# A nanobody against an Rpn family nuclease

The target, an Rpn family recombination-promoting nuclease/putative transposase from Bacillota, poses a mixed chemical problem. Its site sets aromatic rings beside charged and polar groups on helices, with a strand close by, and a nanobody must cover the rings while accommodating their neighbors. All structures and changes in binding described here come from a computational model, not from observation.

Target sequence: MKIQNPHDKFFKETFGNVEVTKDFLNNYLPQNIMNVIDMNTLEPQKDSFINEELQEGFSDMLFKVNINKKEGYIYFVFEHKSYTSIDIAFQLLKYMIEIWESKIKKEKTDKLPMIIPLVIYHGKGS

Starting nanobody: QVQLQESGGGLVQAGGSLRLSCAASGSDGKILLMGWYRQAPGKQREFVAISGSRAKYYAGSVKGRFTISRDNAKNTVYLQMNSLEPEDTAVYYCNVLVPGYLYWGQGTQVTVSA

Computed backbone of the complex, before any changes:
Amino acid sequence: MKIQNPHDKFFKETFGNVEVTKDFLNNYLPQNIMNVIDMNTLEPQKDSFINEELQEGFSDMLFKVNINKKEGYIYFVFEHKSYTSIDIAFQLLKYMIEIWESKIKKEKTDKLPMIIPLVIYHGKGS
Amino acid sequence: QVQLQESGGGLVQAGGSLRLSCAASGSDGKILLMGWYRQAPGKQREFVAISGSRAKYYAGSVKGRFTISRDNAKNTVYLQMNSLEPEDTAVYYCNVLVPGYLYWGQGTQVTVSA
């Protein structure tokens, strides 16, 4: 029986509430980015791109949201365990490519939707 | 780096009330979310409540009994716990989310006797 990581459970319970996520984003994102996001369209998606081997150290959540009146996404990644920062940029690129591949295939689009990636680290002493 | 200091835990009879406090120090910027989590012996930590600048959200098991509030001038979050039940016995941990980082406190024990 796999015991759920309490950081993963907390992350998903917290950001699974749309109003909490909107509050967070309204206070976190730069104003120039906020100006193009329609927060009233923010919608959590059930997709997850963190594979089974990485679930011990990462959680993710995908949100659909209109950006400049077009379909876009905000992709949250929470790193539960300390990793070197070198690996996180590469991992994010891989996940963004997977999101794009999924949307191209499913929706048969010739355009890539904008993805805003956000990373939250466990604050142990950075 | 942020340090968290919980206080206000203790022993209380069922039906009683406690108020937990958690002060955050060492942050020179805004604290985006502040919240409470708890862990009973032999169980996983579970969500209790979270507060943003305006939004508040509670676990179903505590909704209507617990109230979260913040004093942003003191970087302090409170949890008012009313109508306490033995099932609320746990170590209560505060947490804060600053830009890019999540921090946890060391916890404060709450014990509710029958």
């Amino acid at each position: 029986m796999k015991i759920q990581n309490p950081h993963d459970k907390f992350f998903k319970e917290t950001f699974g509430n749309v109003e909490v996520t909107k509050d967070f984003l309204n206070n976190y994102l730069p104003q120039n980015i906020m100006n193009v996001i329609d927060m009233n369209t923010l919608e959590p998606q059930k997709d997850s791109f963190i594979n089974e081997e990485l679930q011990e150290g990462f959680s993710d959540m995908l949100f659909k949201v209109n950006i400049n009146k077009k379909e876009g996404y905000i992709y949250f990644v929470f790193e539960h365990k300390s990793y070197t920062s070198i690996d996180i940029a590469f991992q994010l690129l891989k996940y963004m490519i997977e999101i794009w591949e999924s949307k191209i295939k499913k929706e048969k689009t010739d355009k890539l939707p904008m993805i805003i990636p956000l990373v939250i680290y466990h604050g142990k002493g950075s | 780096q942020v340090q968290l200091q919980e206080s206000g835990g203790g022993l209380v009879q069922a039906g009683g009330s406690l108020r937990l406090s958690c002060a955050a120090s060492g942050s020179d910027g805004k604290i985006l979310l502040m919240g409470w989590y708890r862990q009973a012996p032999g169980k996983q930590r579970e969500f209790v409540a979270i507060s943003g600048s305006r939004a508040k959200y509670y676990a179903g098991s505590v909704k209507g009994r617990f109230t979260i509030s913040r004093d942003n001038a003191k970087n302090t979050v409170y949890l008012q716990m009313n109508s306490l039940e033995p099932e609320d016995t746990a170590v209560y941990y505060c947490n804060v989310l600053v830009p890019g980082y999540l921090y946890w406190g060391q916890g404060t024990q709450v014990t509710v006797s029958a």

Residues are numbered sequentially along each chain, not by an antibody scheme. Every substitution is in the nanobody, and each trial is compared with the working design, the best so far.

1. Arginine goes in place of Asn95, a CDR3 residue touching target Phe10. This is predicted to diminish binding and is not kept. Arginine still reaches Phe10, but a charge probably suits this nonpolar neighbor poorly.

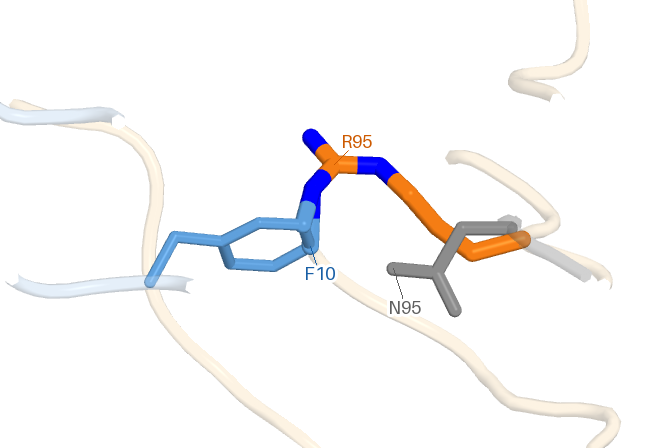
Arginine in place of Asn95 by target Phe10, with the old side chain gray, the new one orange and target residues blue. These views use one predicted model apiece and draw its polar contacts as dashes; the description keeps to bonds found in a majority of the models.

2. Phenylalanine goes in place of CDR3's Leu97, which lies against target Phe15, Phe24 and Ile120. The substitution is predicted to boost binding and enters the working design. The ring keeps those partners and adds Thr14, likely filling the hydrophobic patch more completely.

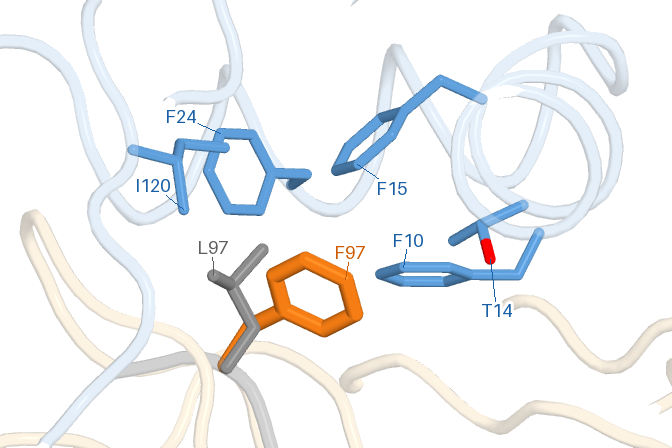
Phenylalanine in place of Leu97, with target Phe10, Thr14, Phe15, Phe24 and Ile120.

3. Arginine is tried in place of Pro99, which rests on target Tyr28 from CDR3. Predicted binding diminishes sharply, so proline stays. Arginine finds no stable partner, and the nanobody's Leu33 and Phe97 lose contacts, suggesting that the hydrophobic center is disturbed.

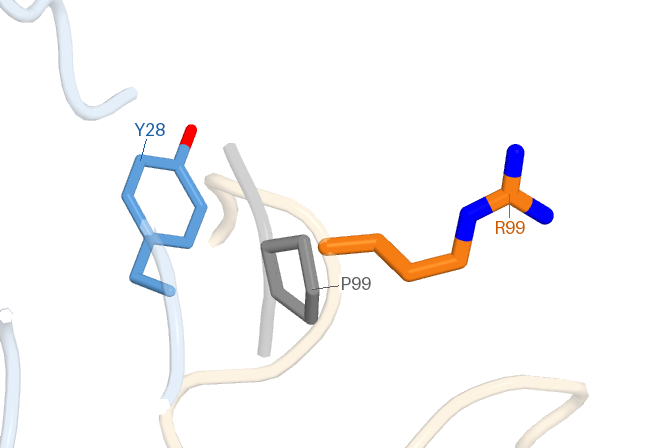
Arginine in place of Pro99, with target Tyr28.

4. This trial puts phenylalanine in place of Ser53 in CDR2, which hydrogen-bonds to target Asp23 and Asn27, and aspartate in place of Tyr101 in CDR3, which touches target Tyr121. The pair is predicted to diminish binding and is dropped. Phe53 retains only its backbone hydrogen bond, though it touches Asn27, while Asp101 merely grazes the target. Either loss could be responsible.

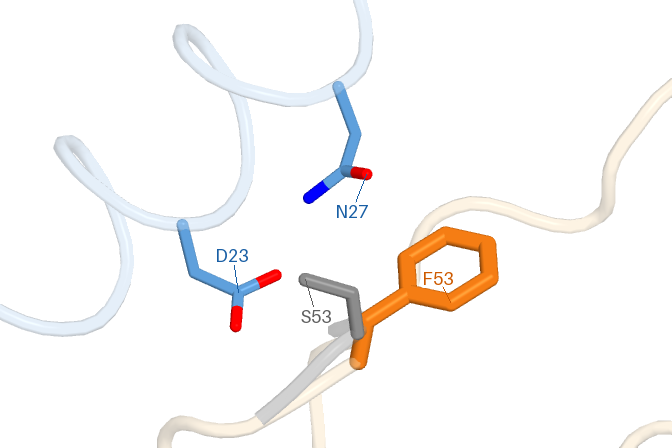
Phenylalanine in place of Ser53, with target Asp23 and Asn27.

5. CDR3 receives valine in place of Gly100, whose backbone pairs with that of target Tyr121, and histidine in place of Tyr103, which touches target Gly123. Together they are predicted to diminish binding greatly, and neither is kept. Both old contacts survive and valine adds one with Tyr28, so the contacts hardly explain the loss.

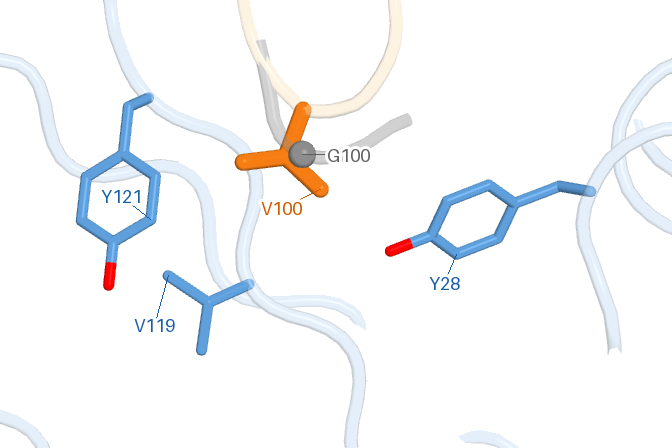
Valine in place of Gly100, with target Tyr28, Val119 and Tyr121.

6. Tyrosine goes in place of CDR2's Arg54, whose backbone bonds to target Asp23, and alanine in place of CDR3's Leu102, which touches target Phe10 and Phe78. The combination is predicted to boost binding and becomes the working design. Tyr54 lies against Asp23 and adds a hydrogen bond to its backbone. Ala102 touches Phe11 instead of leucine's partners, preserving the backbone bonds to Tyr121 and Gly123. The credit cannot be divided.

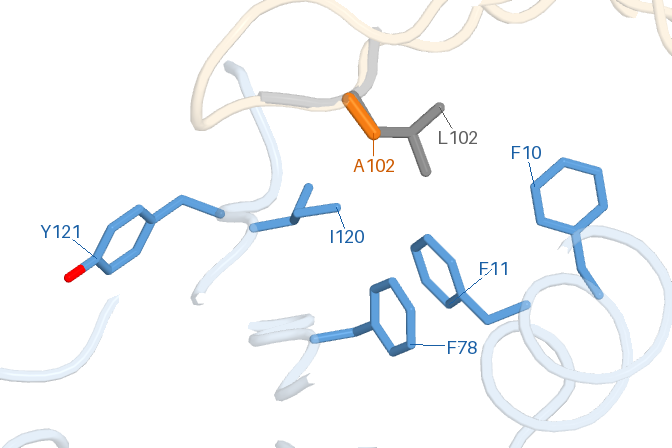
Alanine in place of Leu102, with target Phe10, Phe11, Phe78, Ile120 and Tyr121.

7. Phenylalanine is tried in place of Leu33, a CDR1 residue nestled against target Phe15, Val20 and Phe24. Binding is predicted to diminish steeply, and leucine remains. The ring trades Phe15 for Asp23, and the nanobody's Ile50 loses Thr14 and Val20, as though the extra bulk pushes the surfaces out of fit.

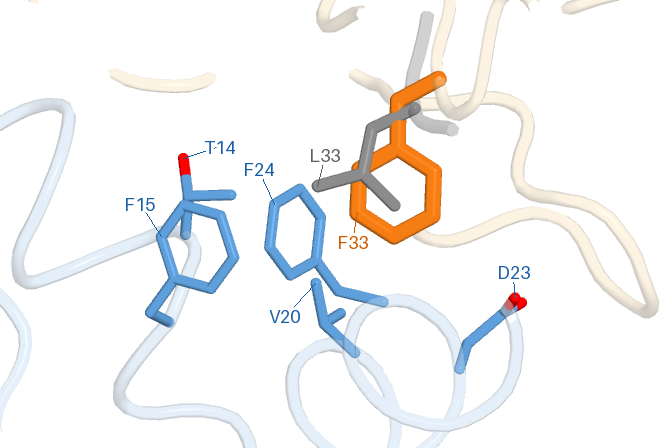
Phenylalanine in place of Leu33, with target Thr14, Phe15, Val20, Asp23 and Phe24.

8. Asparagine goes in place of both Tyr57, which touches target Asn17 from CDR2, and Gly100, backbone partner of target Tyr121. Predicted binding is essentially unchanged, and the working design stands. Asn57 hydrogen-bonds to Asn17, and Asn100 to Tyr28 and the Val119 backbone. These bonds may only repay the cost of removing water from the amides.

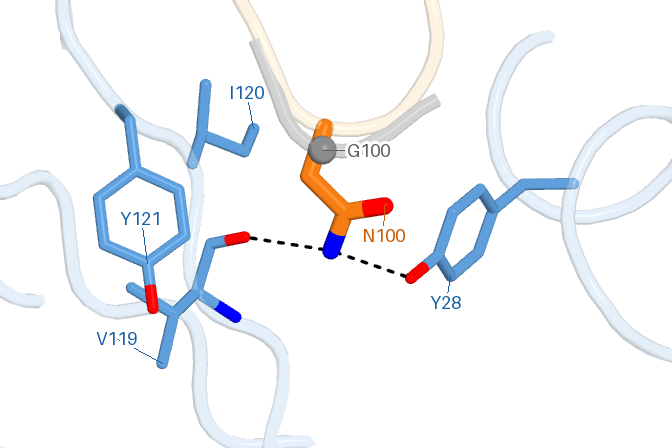
Asparagine in place of Gly100, with target Tyr28, Val119, Ile120 and Tyr121.

9. Asparagine again goes in place of Tyr57 and Gly100, now with leucine in place of Ala102, which touches target Phe11, and serine in place of CDR1's Leu32, which touches target Phe24, Asn27 and Tyr28. The set is predicted to boost binding, and all four are carried forward. Leu102 regains Phe10 and Phe78, Asn100 repeats its hydrogen bonds, and Ser32 keeps only Phe24. Since the asparagines alone were neutral, the gain probably involves Ser32, Leu102 or both.

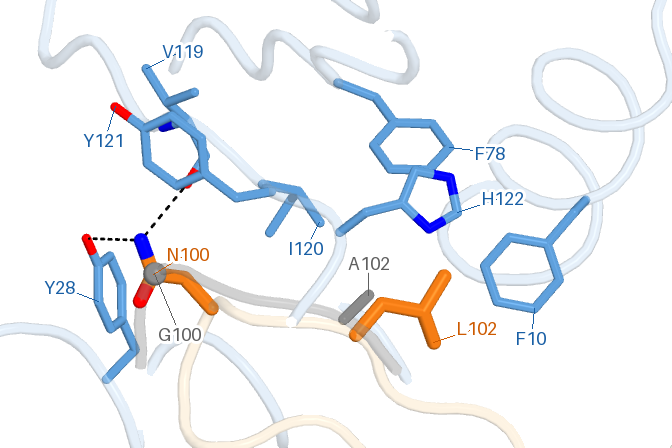
Leucine in place of Ala102 and asparagine in place of Gly100, with target residues including Phe10, Tyr28, Phe78 and Val119.

10. Phenylalanine goes in place of Asn100, which hydrogen-bonds to target Tyr28 and Val119. This is predicted to diminish binding, so asparagine stays. The ring reaches Phe24, Tyr28, Leu118 and Ile120, but that apparently fails to make up for the lost side-chain hydrogen bonds.

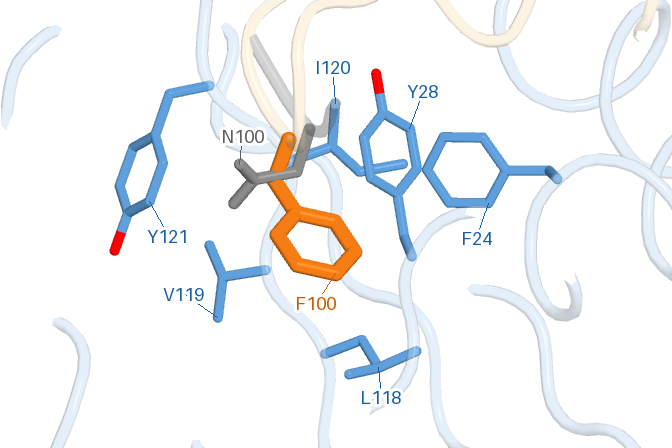
Phenylalanine in place of Asn100, with target residues including Phe24, Tyr28, Leu118 and Ile120.

11. Tyrosine is tried in place of Asn95, which now only brushes target Phe10. Predicted binding holds about level, and the substitution is not adopted. Tyrosine meets Phe10 more fully, but the nanobody's Phe97 loses Phe24, perhaps canceling the gain.

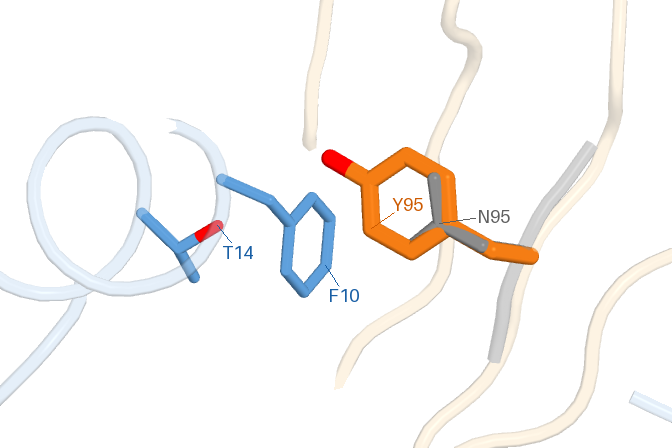
Tyrosine in place of Asn95, with target Phe10 and Thr14.

12. Histidine goes in place of Phe97, which now spans target Phe10, Thr14, Phe15, Phe24 and Ile120, and serine in place of Tyr101, which touches target Tyr121 and Gly123. The pair is predicted to diminish binding severely and is discarded. His97 keeps only Phe15 and Phe24, and Ser101 scarcely reaches Tyr121. Lost nonpolar contact at either position is a plausible cause.

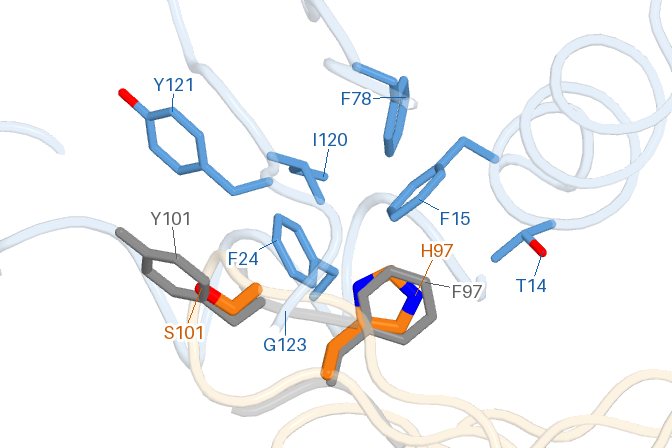
Histidine in place of Phe97 and serine in place of Tyr101, with target residues including Phe15, Phe24, Ile120 and Tyr121.

13. This trial puts arginine in place of Tyr54, beside target Asp23; leucine in place of Phe97, on the hydrophobic patch; alanine in place of Pro99, on target Tyr28; and phenylalanine in place of Leu102, on target Phe10 and Phe78. Little change in binding is predicted, and none is kept. The first three shed contacts, while Phe102 spreads over Phe10, Phe11, Phe15, Ile120 and His122. Its ring may compensate by covering ground that Phe97 vacates.

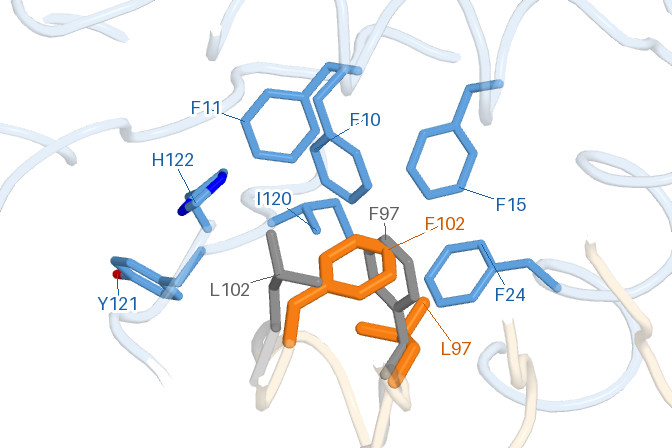
Phenylalanine in place of Leu102 and leucine in place of Phe97, with target residues including Phe10, Phe15, Phe24 and Ile120.

14. Aspartate goes in place of Asn95, at the edge of target Phe10. It is predicted to diminish binding and is set aside. Aspartate touches Phe10, and the nanobody's Tyr37 loses its hydrogen bond to Glu13. With arginine also unfavorable and tyrosine tolerated, charge seems the likelier problem than size.

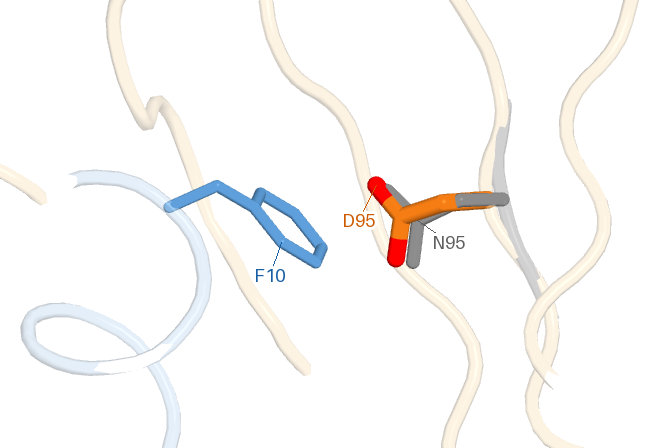
Aspartate in place of Asn95, with target Phe10.

15. Aspartate goes in place of Tyr54, which lies against target Asp23, and asparagine in place of Phe97, on the hydrophobic patch. Predicted binding diminishes greatly, so both rings stay. Asp54 brings negative charge close to Asp23, and Asn97 retains only Phe24. Repulsion and lost hydrophobic contact may both contribute.

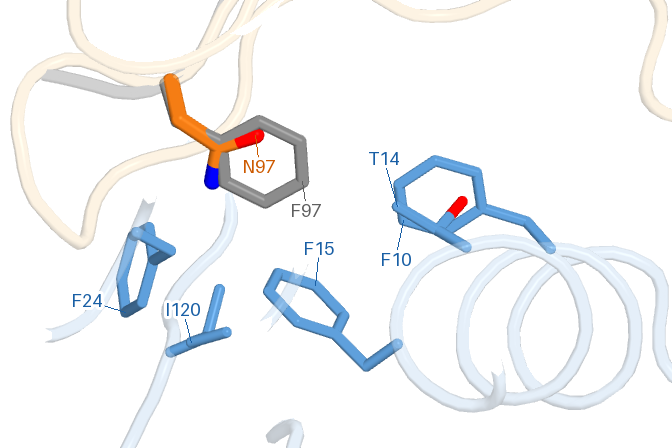
Asparagine in place of Phe97, with target Phe10, Thr14, Phe15, Phe24 and Ile120.

16. Lysine goes in place of Leu33, among target Phe15, Val20 and Phe24, and phenylalanine in place of Tyr101, against target Tyr121 and Gly123. The pair is predicted to diminish binding drastically and is dropped. The modelled complex is too uncertain to assign contacts. Burying lysine's charge seems costlier than losing a hydroxyl, though neither substitution is tested alone.

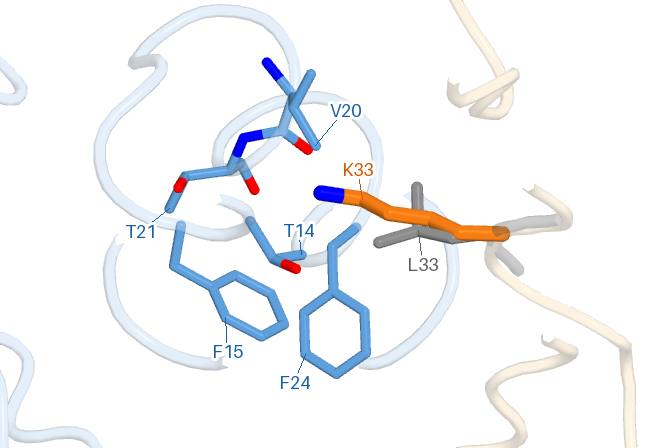
Lysine in place of Leu33, overlaid on the earlier design's pose, with target residues including Phe15, Val20 and Phe24.

17. Threonine goes in place of CDR1's Lys30, which hydrogen-bonds to target Asn27, and arginine in place of CDR2's Gly52, which grazes target Asp23. Binding is predicted to diminish sharply, and neither is retained. The nanobody cannot be placed reliably, so any reason is tentative: arginine may not fit where glycine sat, or the lysine's bond may matter.

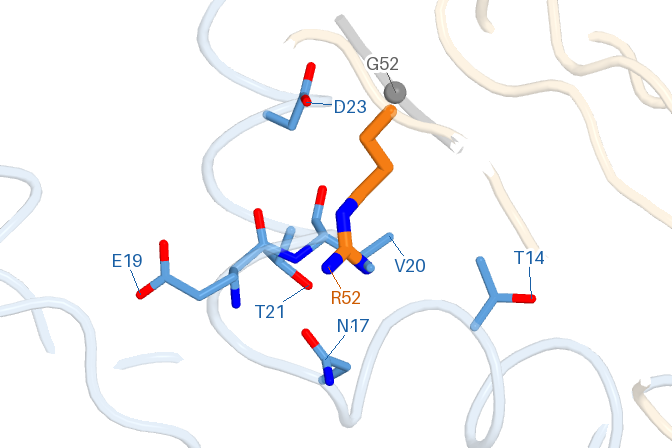
Arginine in place of Gly52, overlaid on the earlier design's pose, with target residues including Glu19, Val20 and Asp23.

18. Phenylalanine goes in place of Tyr54, hydrogen-bonded to target Asp23, and isoleucine in place of Leu102, against target Phe10 and Phe78. Predicted binding stays much the same, as does the working design. Phe54 loses a hydrogen bond but touches Lys22, Asp23 and Asn26, while Ile102 keeps leucine's contacts and adds Ile120. Similar side chains appear to serve about equally.

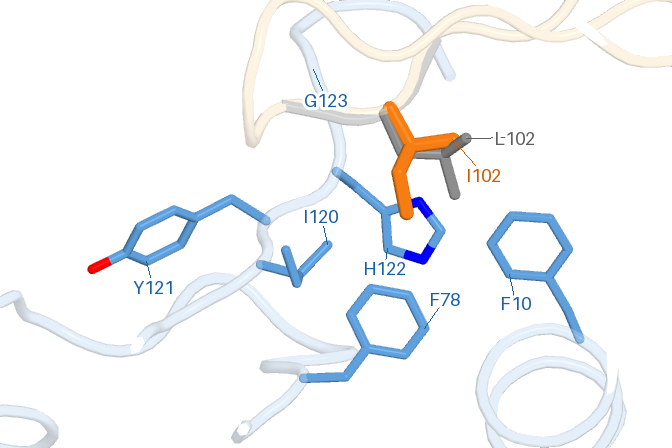
Isoleucine in place of Leu102, with target residues including Phe10, Phe78, Ile120 and Tyr121.

The best design is that of trial 9, carrying Ser32, Tyr54, Asn57, Phe97 and Asn100. It is predicted to bind far better than the starting nanobody, with a confidently modelled interface.

Final nanobody: QVQLQESGGGLVQAGGSLRLSCAASGSDGKISLMGWYRQAPGKQREFVAISGSYAKNYAGSVKGRFTISRDNAKNTVYLQMNSLEPEDTAVYYCNVFVPNYLYWGQGTQVTVSA

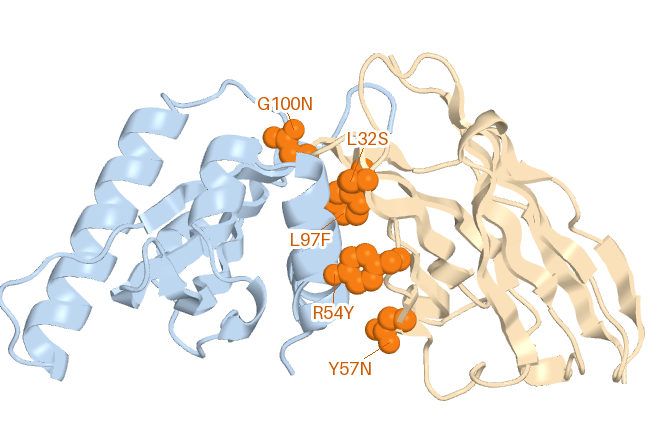
The final complex, target pale blue and nanobody pale orange, with side chains that differ from the start as orange spheres.

The predictions favor a closely fitted hydrophobic center over target Phe10, Phe15, Val20, Phe24 and Ile120. In the nanobody, that means phenylalanine at 97, leucine at 33 and a nonpolar side chain such as leucine or isoleucine at 102. Around it, the favored design pairs the backbone of 100 and 102 with target Tyr121 and Gly123, sets Pro99 and a hydrogen-bonding Asn100 against Tyr28, and meets Asp23 and Asn27 with Ser53 and an aromatic residue at 54.

The predictions disfavor charge at 95, arginine at 99, and phenylalanine at 33 or 100. Evidence from paired substitutions, which is less certain, also weighs against polar residues at 97, lysine at 33, small polar residues at 101, bulk at 52 and an acid facing target Asp23.